The target is a type II toxin-antitoxin system toxin of the RelE/ParE family, from Actinomycetota, with this sequence: MTADEPYQIVVARSAARAIAEELPEFVATAVVETITGPLLSDPRRLGAALRNELEGLWSLRRDAYRVVYRIDDARREVVVLRVGHRREVYRPA

The starting binder is a nanobody with this sequence: QVQLVESGGGLVQPGRSLRLSCAASGYTFAIILMAWYRQAPGKQRELVASINILGSANYADSVKGRFTISRDNGKNTVYLQMNSLKPEDTAVYYCNVDHSPYWGQGTQVTVSS

Predicted complex (target, then binder):
Amino acid sequence: MTADEPYQIVVARSAARAIAEELPEFVATAVVETITGPLLSDPRRLGAALRNELEGLWSLRRDAYRVVYRIDDARREVVVLRVGHRREVYRPA
Amino acid sequence: QVQLVESGGGLVQPGRSLRLSCAASGYTFAIILMAWYRQAPGKQRELVASINILGSANYADSVKGRFTISRDNGKNTVYLQMNSLKPEDTAVYYCNVDHSPYWGQGTQVTVSS
């Protein structure tokens, strides 16, 4: 069943920059390992659906940091939109 | 249009070295994981090495200590330095990015006397 195939990862440039330059090293390492592996196997289990103005998006947690992503089942993609501190990552850009 | 162009293959004697390059172009998103795969005649494509945006690399057991993967994030280019080549390394080598279903034409590496 094609709906059960692993997802591909797509990462916005700003999210990739945050991973490479703005996170503590151990958090960045954990985030990269998660988004290139377990997140793609079961993106709904590893994160939580967001509500209200963020409806349709998902968030997973690493210490004080969050990865905000969208799940596109038709394209089999997980799209990472933002990575940052929990106090900042949900604010409008 | 996204494109992957592998280069650097050739015919070499056992024990010699080759350096492969792969340039990724047309990407509007960041590339987190770059990898080299190889496929010998009659075999399935297998992972050779991968490297993530943080510079952390992983290798197949059969190439550890002989091959080194590296990347230039500014150029979206991944390299494979292949030392101490053996006949069993003979294959078409492909690069891949972010587990994409898109593949280039690959570059042939032949290790023979």

The site combines a target strand, Gln8 to Val11, with helical residues that include Arg13, Ala28, Val32, Thr36 and Leu40. The nanobody meets it through its three variable loops, CDR1, CDR2 and CDR3. Numbering runs sequentially along each chain and follows no antibody scheme. All structures and binding effects here are computed rather than measured. Each design makes one change to the best design so far, called the reference.

The first design puts alanine in place of Pro101, a CDR3 residue resting against target Gln8. After this change, the predicted affinity is about the same, and proline stays. Alanine only grazes Gln8, which suggests that this contact contributes little.

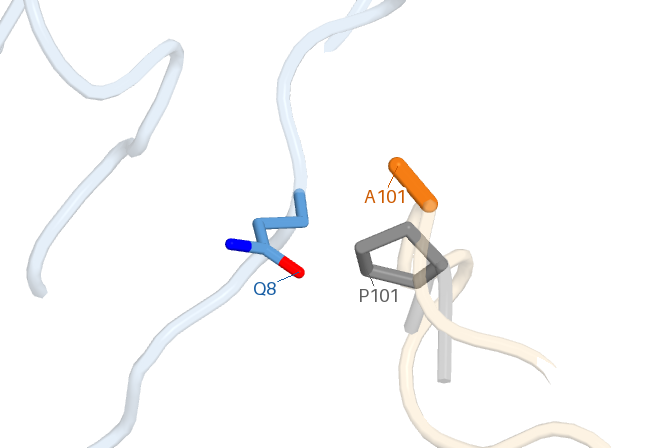
Alanine (orange) in place of Pro101 (gray), beside target Gln8 (blue). The close-ups each come from a single predicted structure, whose polar contacts are dashed; the text follows the consensus of the predictions, so the two can differ.

Next comes valine in place of binder Ile32, which sits in CDR1 against target Val11 and Thr36. The result is greatly improved predicted binding, and this design becomes the reference. Valine keeps the Val11 contact and gives up Thr36. It is branched and nonpolar like isoleucine but one carbon smaller, so it may fit the space with less strain.

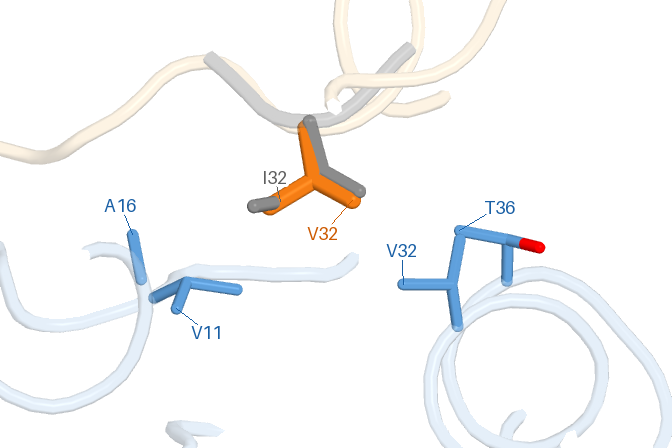
Valine in place of Ile32, with target Val11, Ala16, Val32 and Thr36.

In CDR3, Asp98 lies against target Ile9, and their backbones share a hydrogen bond. With asparagine in place of Asp98, the modelled complex is likely much tighter, and the change is carried forward. Asparagine preserves those contacts and adds a side-chain hydrogen bond to the Ile9 backbone. Its amide can donate a hydrogen bond, as charged aspartate cannot, which plausibly explains the gain. Nearby, binder Ala30 takes over from binder Phe29 in packing against target Val11.

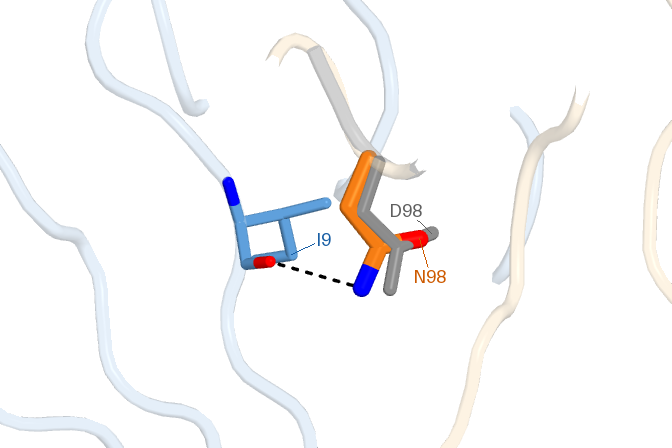
Asparagine in place of Asp98, beside target Ile9.

Ala30 of CDR1 also has a backbone-to-backbone hydrogen bond with target Val11. With leucine in place of Ala30, computed binding moves sharply downward, so alanine stays. Leucine leaves Val11 for target Ala16, and the backbones of binder Tyr27 and Thr28 lose their hydrogen bonds to target Arg13. Although some contacts form elsewhere, the larger side chain appears to pry the loop off the strand.

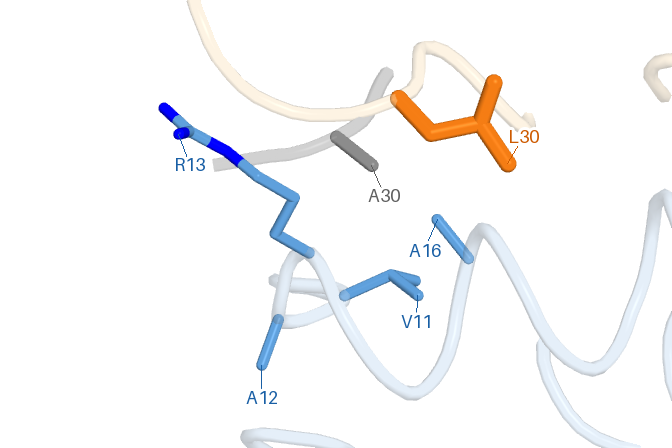
Leucine in place of Ala30, with target Val11, Ala12, Arg13 and Ala16.

The neighbouring CDR1 residue, Phe29, rests on target Val10. With leucine in place of Phe29, binding would be expected to suffer severely, and the change is dropped. No reliable bound arrangement emerges, so there are no new contacts to read. Leucine is also nonpolar, which suggests that the ring's size or flat shape matters.

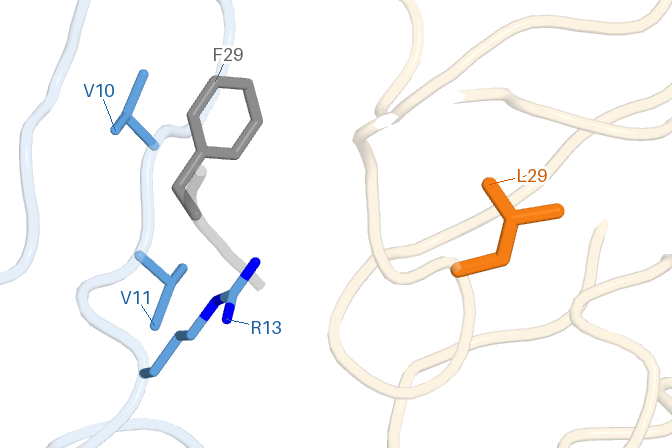
Leucine in place of Phe29, laid onto the reference pose, with target Val10, Val11 and Arg13.

Another design has arginine in place of Ser100, a CDR3 residue that only brushes target Gln8. This form is predicted to perform worse than the reference, and serine stays. Arginine packs against Gln8, hydrogen-bonds to it and forms a salt bridge with target Glu77, while binder Thr28 loses its bond to target Arg13. The new polar contacts may not repay the cost of immobilising a long side chain and stripping away its water.

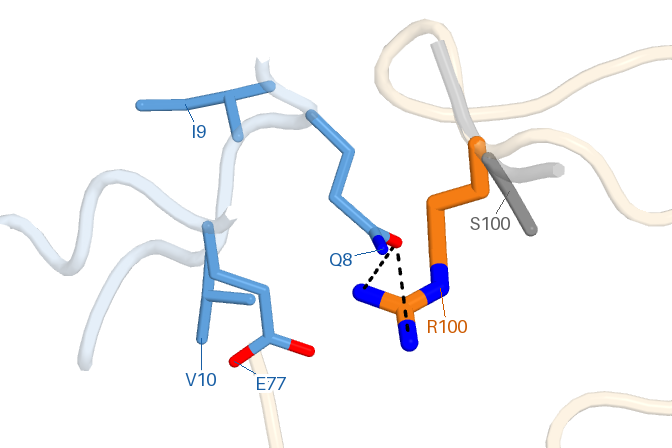
Arginine in place of Ser100, with target Gln8, Ile9, Val10 and Glu77.

In CDR2, Asn52 lies against target Val32. After tyrosine is put in place of Asn52, the predicted affinity is much lower, and the reference stands. Tyrosine reaches target Val32 and Glu33, but binder Leu54 shifts from target Val32 to target Ala20, and the CDR1 bonds to target Arg13 disappear. The bulky ring probably alters how the whole binder sits.

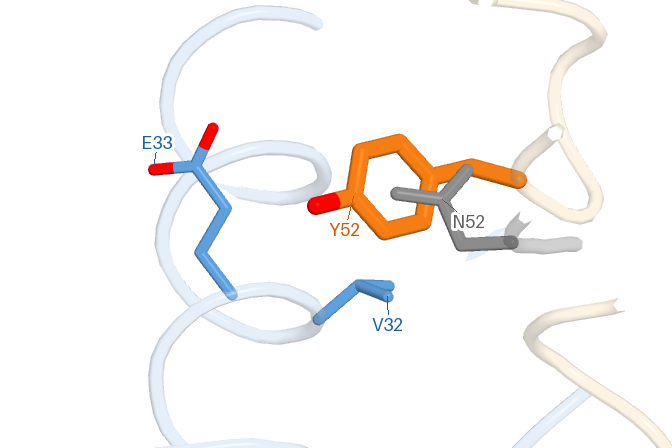
Tyrosine in place of Asn52, with target Val32 and Glu33.

The next design has asparagine in place of Thr28, whose backbone in CDR1 hydrogen-bonds to target Arg13. On balance, predicted binding is essentially unaffected, and threonine is retained. Asparagine makes only glancing contact with Arg13, and binder Tyr27 loses its bond there too. These bonds therefore seem dispensable, and their loss alone is unlikely to explain the earlier declines.

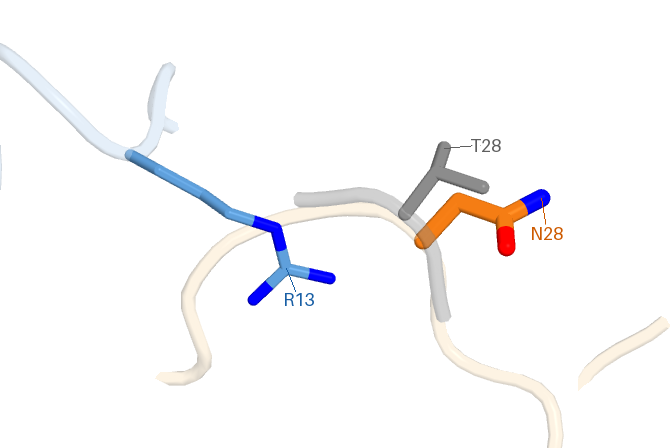
Asparagine in place of Thr28, beside target Arg13.

Isoleucine in place of Phe29 again alters the residue lying on target Val10. The modelled complex is likely far looser than that of the reference, which stands. The binder cannot be placed on the target with any certainty. As with leucine, a branched aliphatic group seems a poor substitute for an aromatic ring.

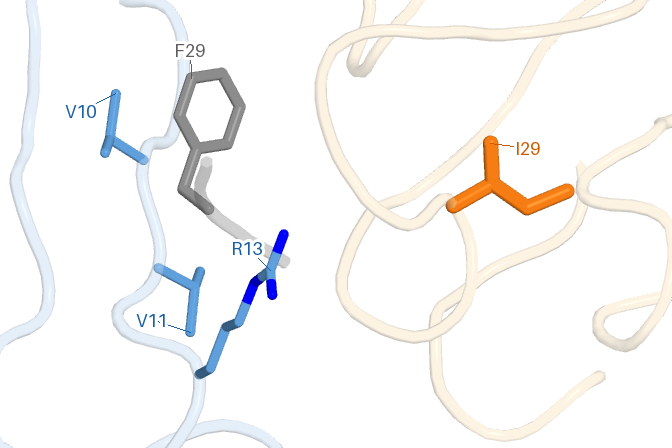
Isoleucine in place of Phe29, laid onto the reference pose, with target Val10, Val11 and Arg13.

Binder Asn98 holds the backbone of target Ile9 through both its own backbone and its side chain. With histidine in place of Asn98, computed binding falls steeply, so asparagine stays. The prediction yields no dependable complex. Histidine can also donate a hydrogen bond, but its ring may be too large or differently angled for this spot.

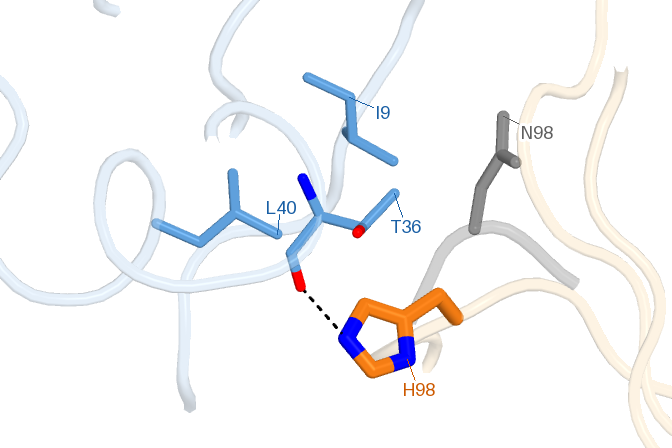
Histidine in place of Asn98, with target Ile9, Thr36 and Leu40.

Proline in place of Thr28 revisits the residue whose backbone meets target Arg13. This change would be expected to compromise binding badly, and it is set aside. How the variant would dock is unresolved. Since asparagine gives up the Arg13 bond harmlessly, the likelier cause is that proline's ring restricts the backbone and distorts CDR1.

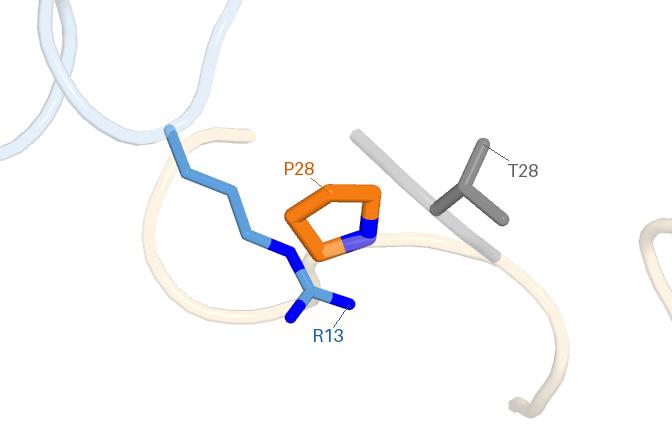
Proline in place of Thr28, laid onto the reference pose, beside target Arg13.

Tyrosine in place of Phe29 adds a hydroxyl to the ring that covers target Val10. This form is predicted to perform better than the reference, and it takes over that role. Tyrosine keeps the Val10 contact, consistent with a preference for an aromatic residue here. It shows no new hydrogen bond, so the contacts do not explain its advantage over phenylalanine.

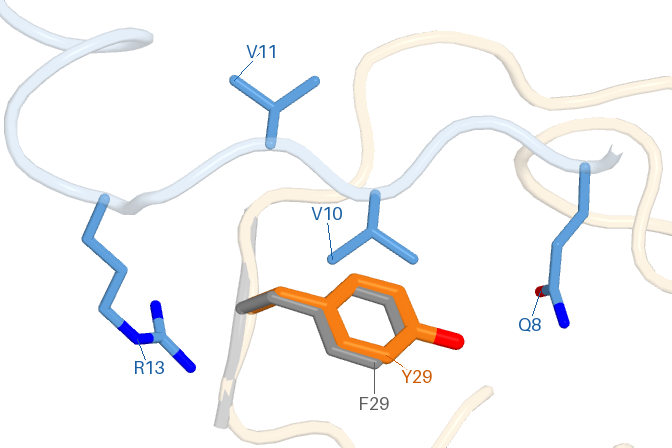
Tyrosine in place of Phe29, with target Gln8, Val10, Val11 and Arg13.

Leu54 of CDR2 leans on the target's helical residues Ala28 and Val32. With phenylalanine in place of Leu54, the predicted affinity is lower, and leucine stays. The ring keeps those partners and adds target Ile19 and Thr29, while binder Ile53 now reaches target Val32. The wider contact does not account for the decline, though a rigid ring may fit less comfortably than leucine.

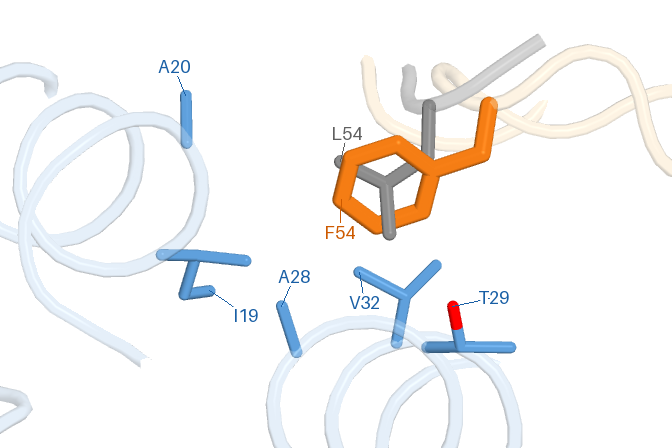
Phenylalanine in place of Leu54, with target Ile19, Ala20, Ala28, Thr29 and Val32.

Next is phenylalanine in place of Ala30, the residue paired through its backbone with target Val11. The outcome is far poorer predicted binding, and alanine is kept. The ring settles against target Arg13 and Ala16, but the hydrogen bond and packing with Val11 are gone. Leucine causes the same loss, suggesting that the backbones can meet only when this side chain is small.

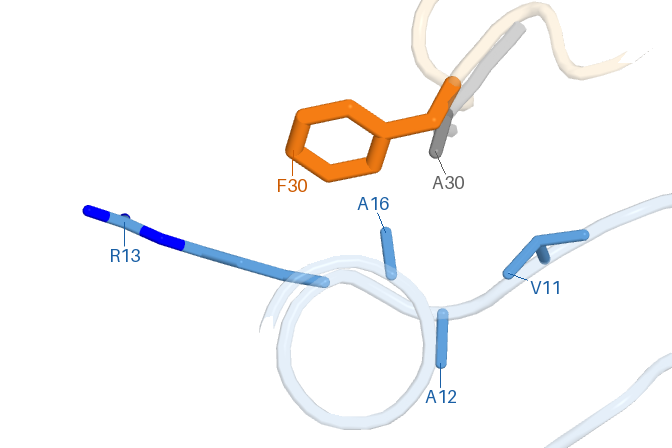
Phenylalanine in place of Ala30, with target Val11, Ala12, Arg13 and Ala16.

Alanine in place of Leu54 shortens the side chain that meets target Ala28 and Val32. The modelled complex is likely looser, so the reference is unchanged. Alanine merely skims target Ile19, Ala20 and Ala28. Binder Asn52 gains a hydrogen bond to target Thr29, but CDR3 loses its hydrogen bonds to target Ile9 and its packing on target Leu40. The binder may tilt toward the vacated space, and leucine's intermediate size seems to suit this position.

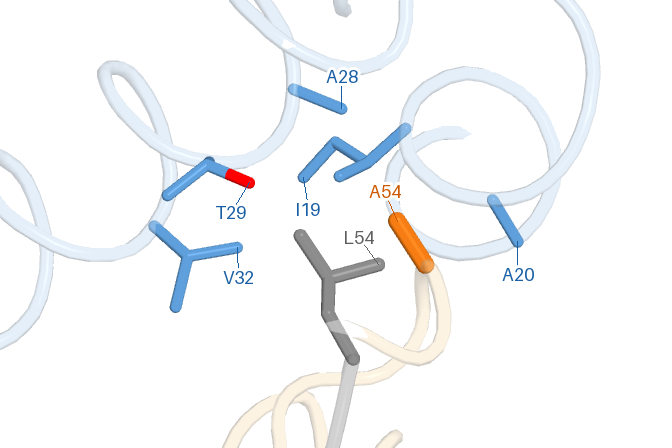
Alanine in place of Leu54, with target Ile19, Ala20, Ala28, Thr29 and Val32.

Leu33 of CDR1 sits against target Thr36. With lysine in place of Leu33, computed binding drops a long way, and leucine is retained. Lysine still touches Thr36, so the contacts alone give no explanation. One possibility is that its charge is partly shielded from water with no partner to compensate.

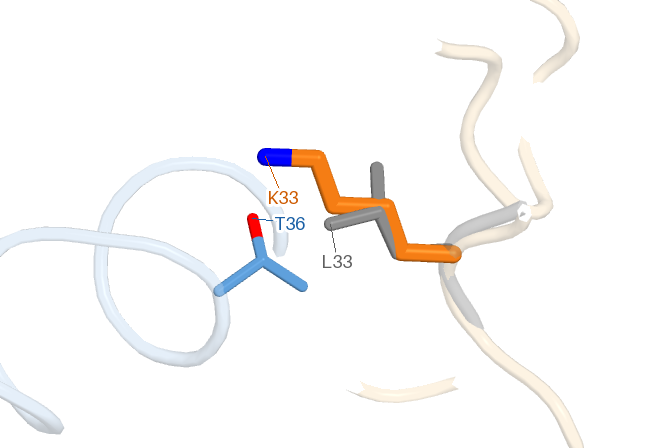
Lysine in place of Leu33, beside target Thr36.

Tyrosine in place of Ser100 enlarges a residue that scarcely reaches target Gln8. Binding would be expected to remain much as it is, and serine stays. Tyrosine hardly engages Gln8 either, although binder His99 now meets it and binder Leu54 meets target Thr29. The position seems to lie at the rim, where a ring has room but little to hold.

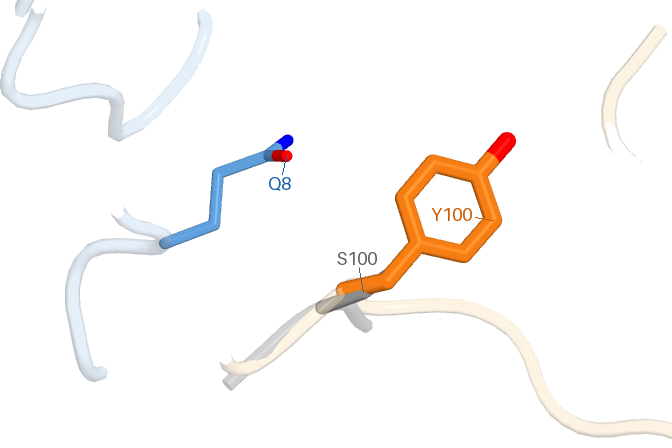
Tyrosine in place of Ser100, beside target Gln8.

Another design has lysine in place of binder Val32, which nestles against target Val11. This form is predicted to perform far worse than the reference, and it is discarded. No trustworthy binding geometry is found. If even isoleucine is a tight fit, a longer, charged side chain is probably ill suited to these largely nonpolar surroundings.

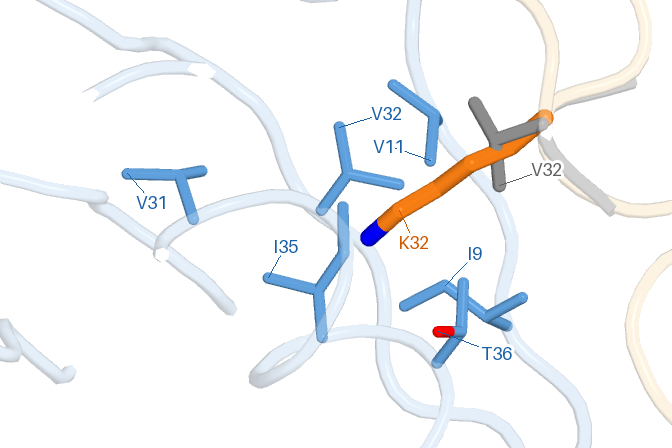
Lysine in place of binder Val32, laid onto the reference pose, with target Ile9, Val11, Val31, Val32, Ile35 and Thr36.

Leucine in place of Asn98 exchanges the amide bonded to target Ile9 for a nonpolar group of similar shape. After this change, the predicted affinity is much lower, and asparagine stays. Leucine contacts target Ile9, Thr36 and Leu40, but the hydrogen bonds to Ile9 vanish, as does the bond from binder His99 to the Thr36 backbone. Taken with aspartate and histidine, this points to a need for a compact, neutral hydrogen-bond donor.

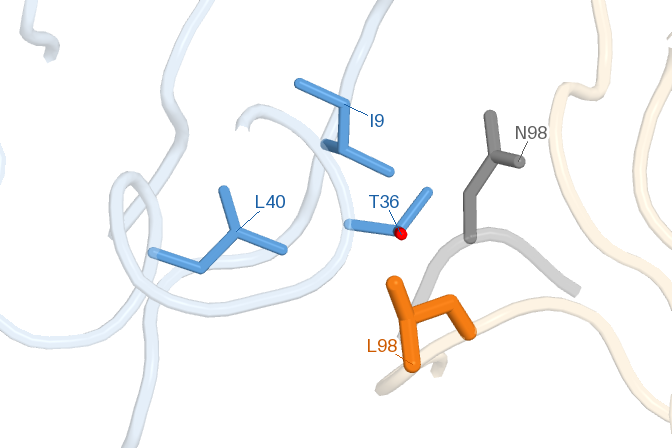
Leucine in place of Asn98, with target Ile9, Thr36 and Leu40.

The best design overall carries tyrosine in place of Phe29, valine in place of Ile32 and asparagine in place of Asp98. Its interface is modelled with confidence, and it is predicted to bind far better than the starting nanobody.

Its sequence is: QVQLVESGGGLVQPGRSLRLSCAASGYTYAIVLMAWYRQAPGKQRELVASINILGSANYADSVKGRFTISRDNGKNTVYLQMNSLKPEDTAVYYCNVNHSPYWGQGTQVTVSS

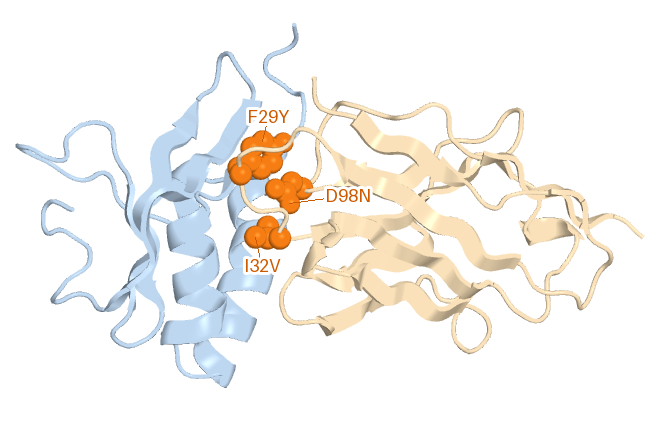
The whole final complex, with the target pale blue, the binder pale orange and the side chains that differ from the start as orange spheres.

For this target, the predictions favor a binder that hydrogen-bonds to the backbone of the strand and surrounds those bonds with closely fitted side chains. Binder position 30 should be small, like alanine, to pair with target Val11. Position 98 does best as asparagine, which bonds to target Ile9 through backbone and side chain. Position 29 calls for an aromatic ring over target Val10, preferably tyrosine, and position 32 for a compact nonpolar residue, preferably valine. On the helical side, the favored binder keeps Leu33 against target Thr36, Asn52 against target Val32, and Leu54 against target Ala28 and Val32. Binder His99 meets target Thr36 and Leu40, though no design tests it.

The predictions argue against bulk at binder positions 30 and 52, lysine at 32 and 33, aliphatic residues at 29, proline at 28, arginine at 100, and either enlarging or trimming Leu54. Positions 28, 100 and 101 accept some changes without benefit. Extra contacts are a poor guide to predicted affinity here, especially when they come at the expense of the hydrogen bonds to the target's strand.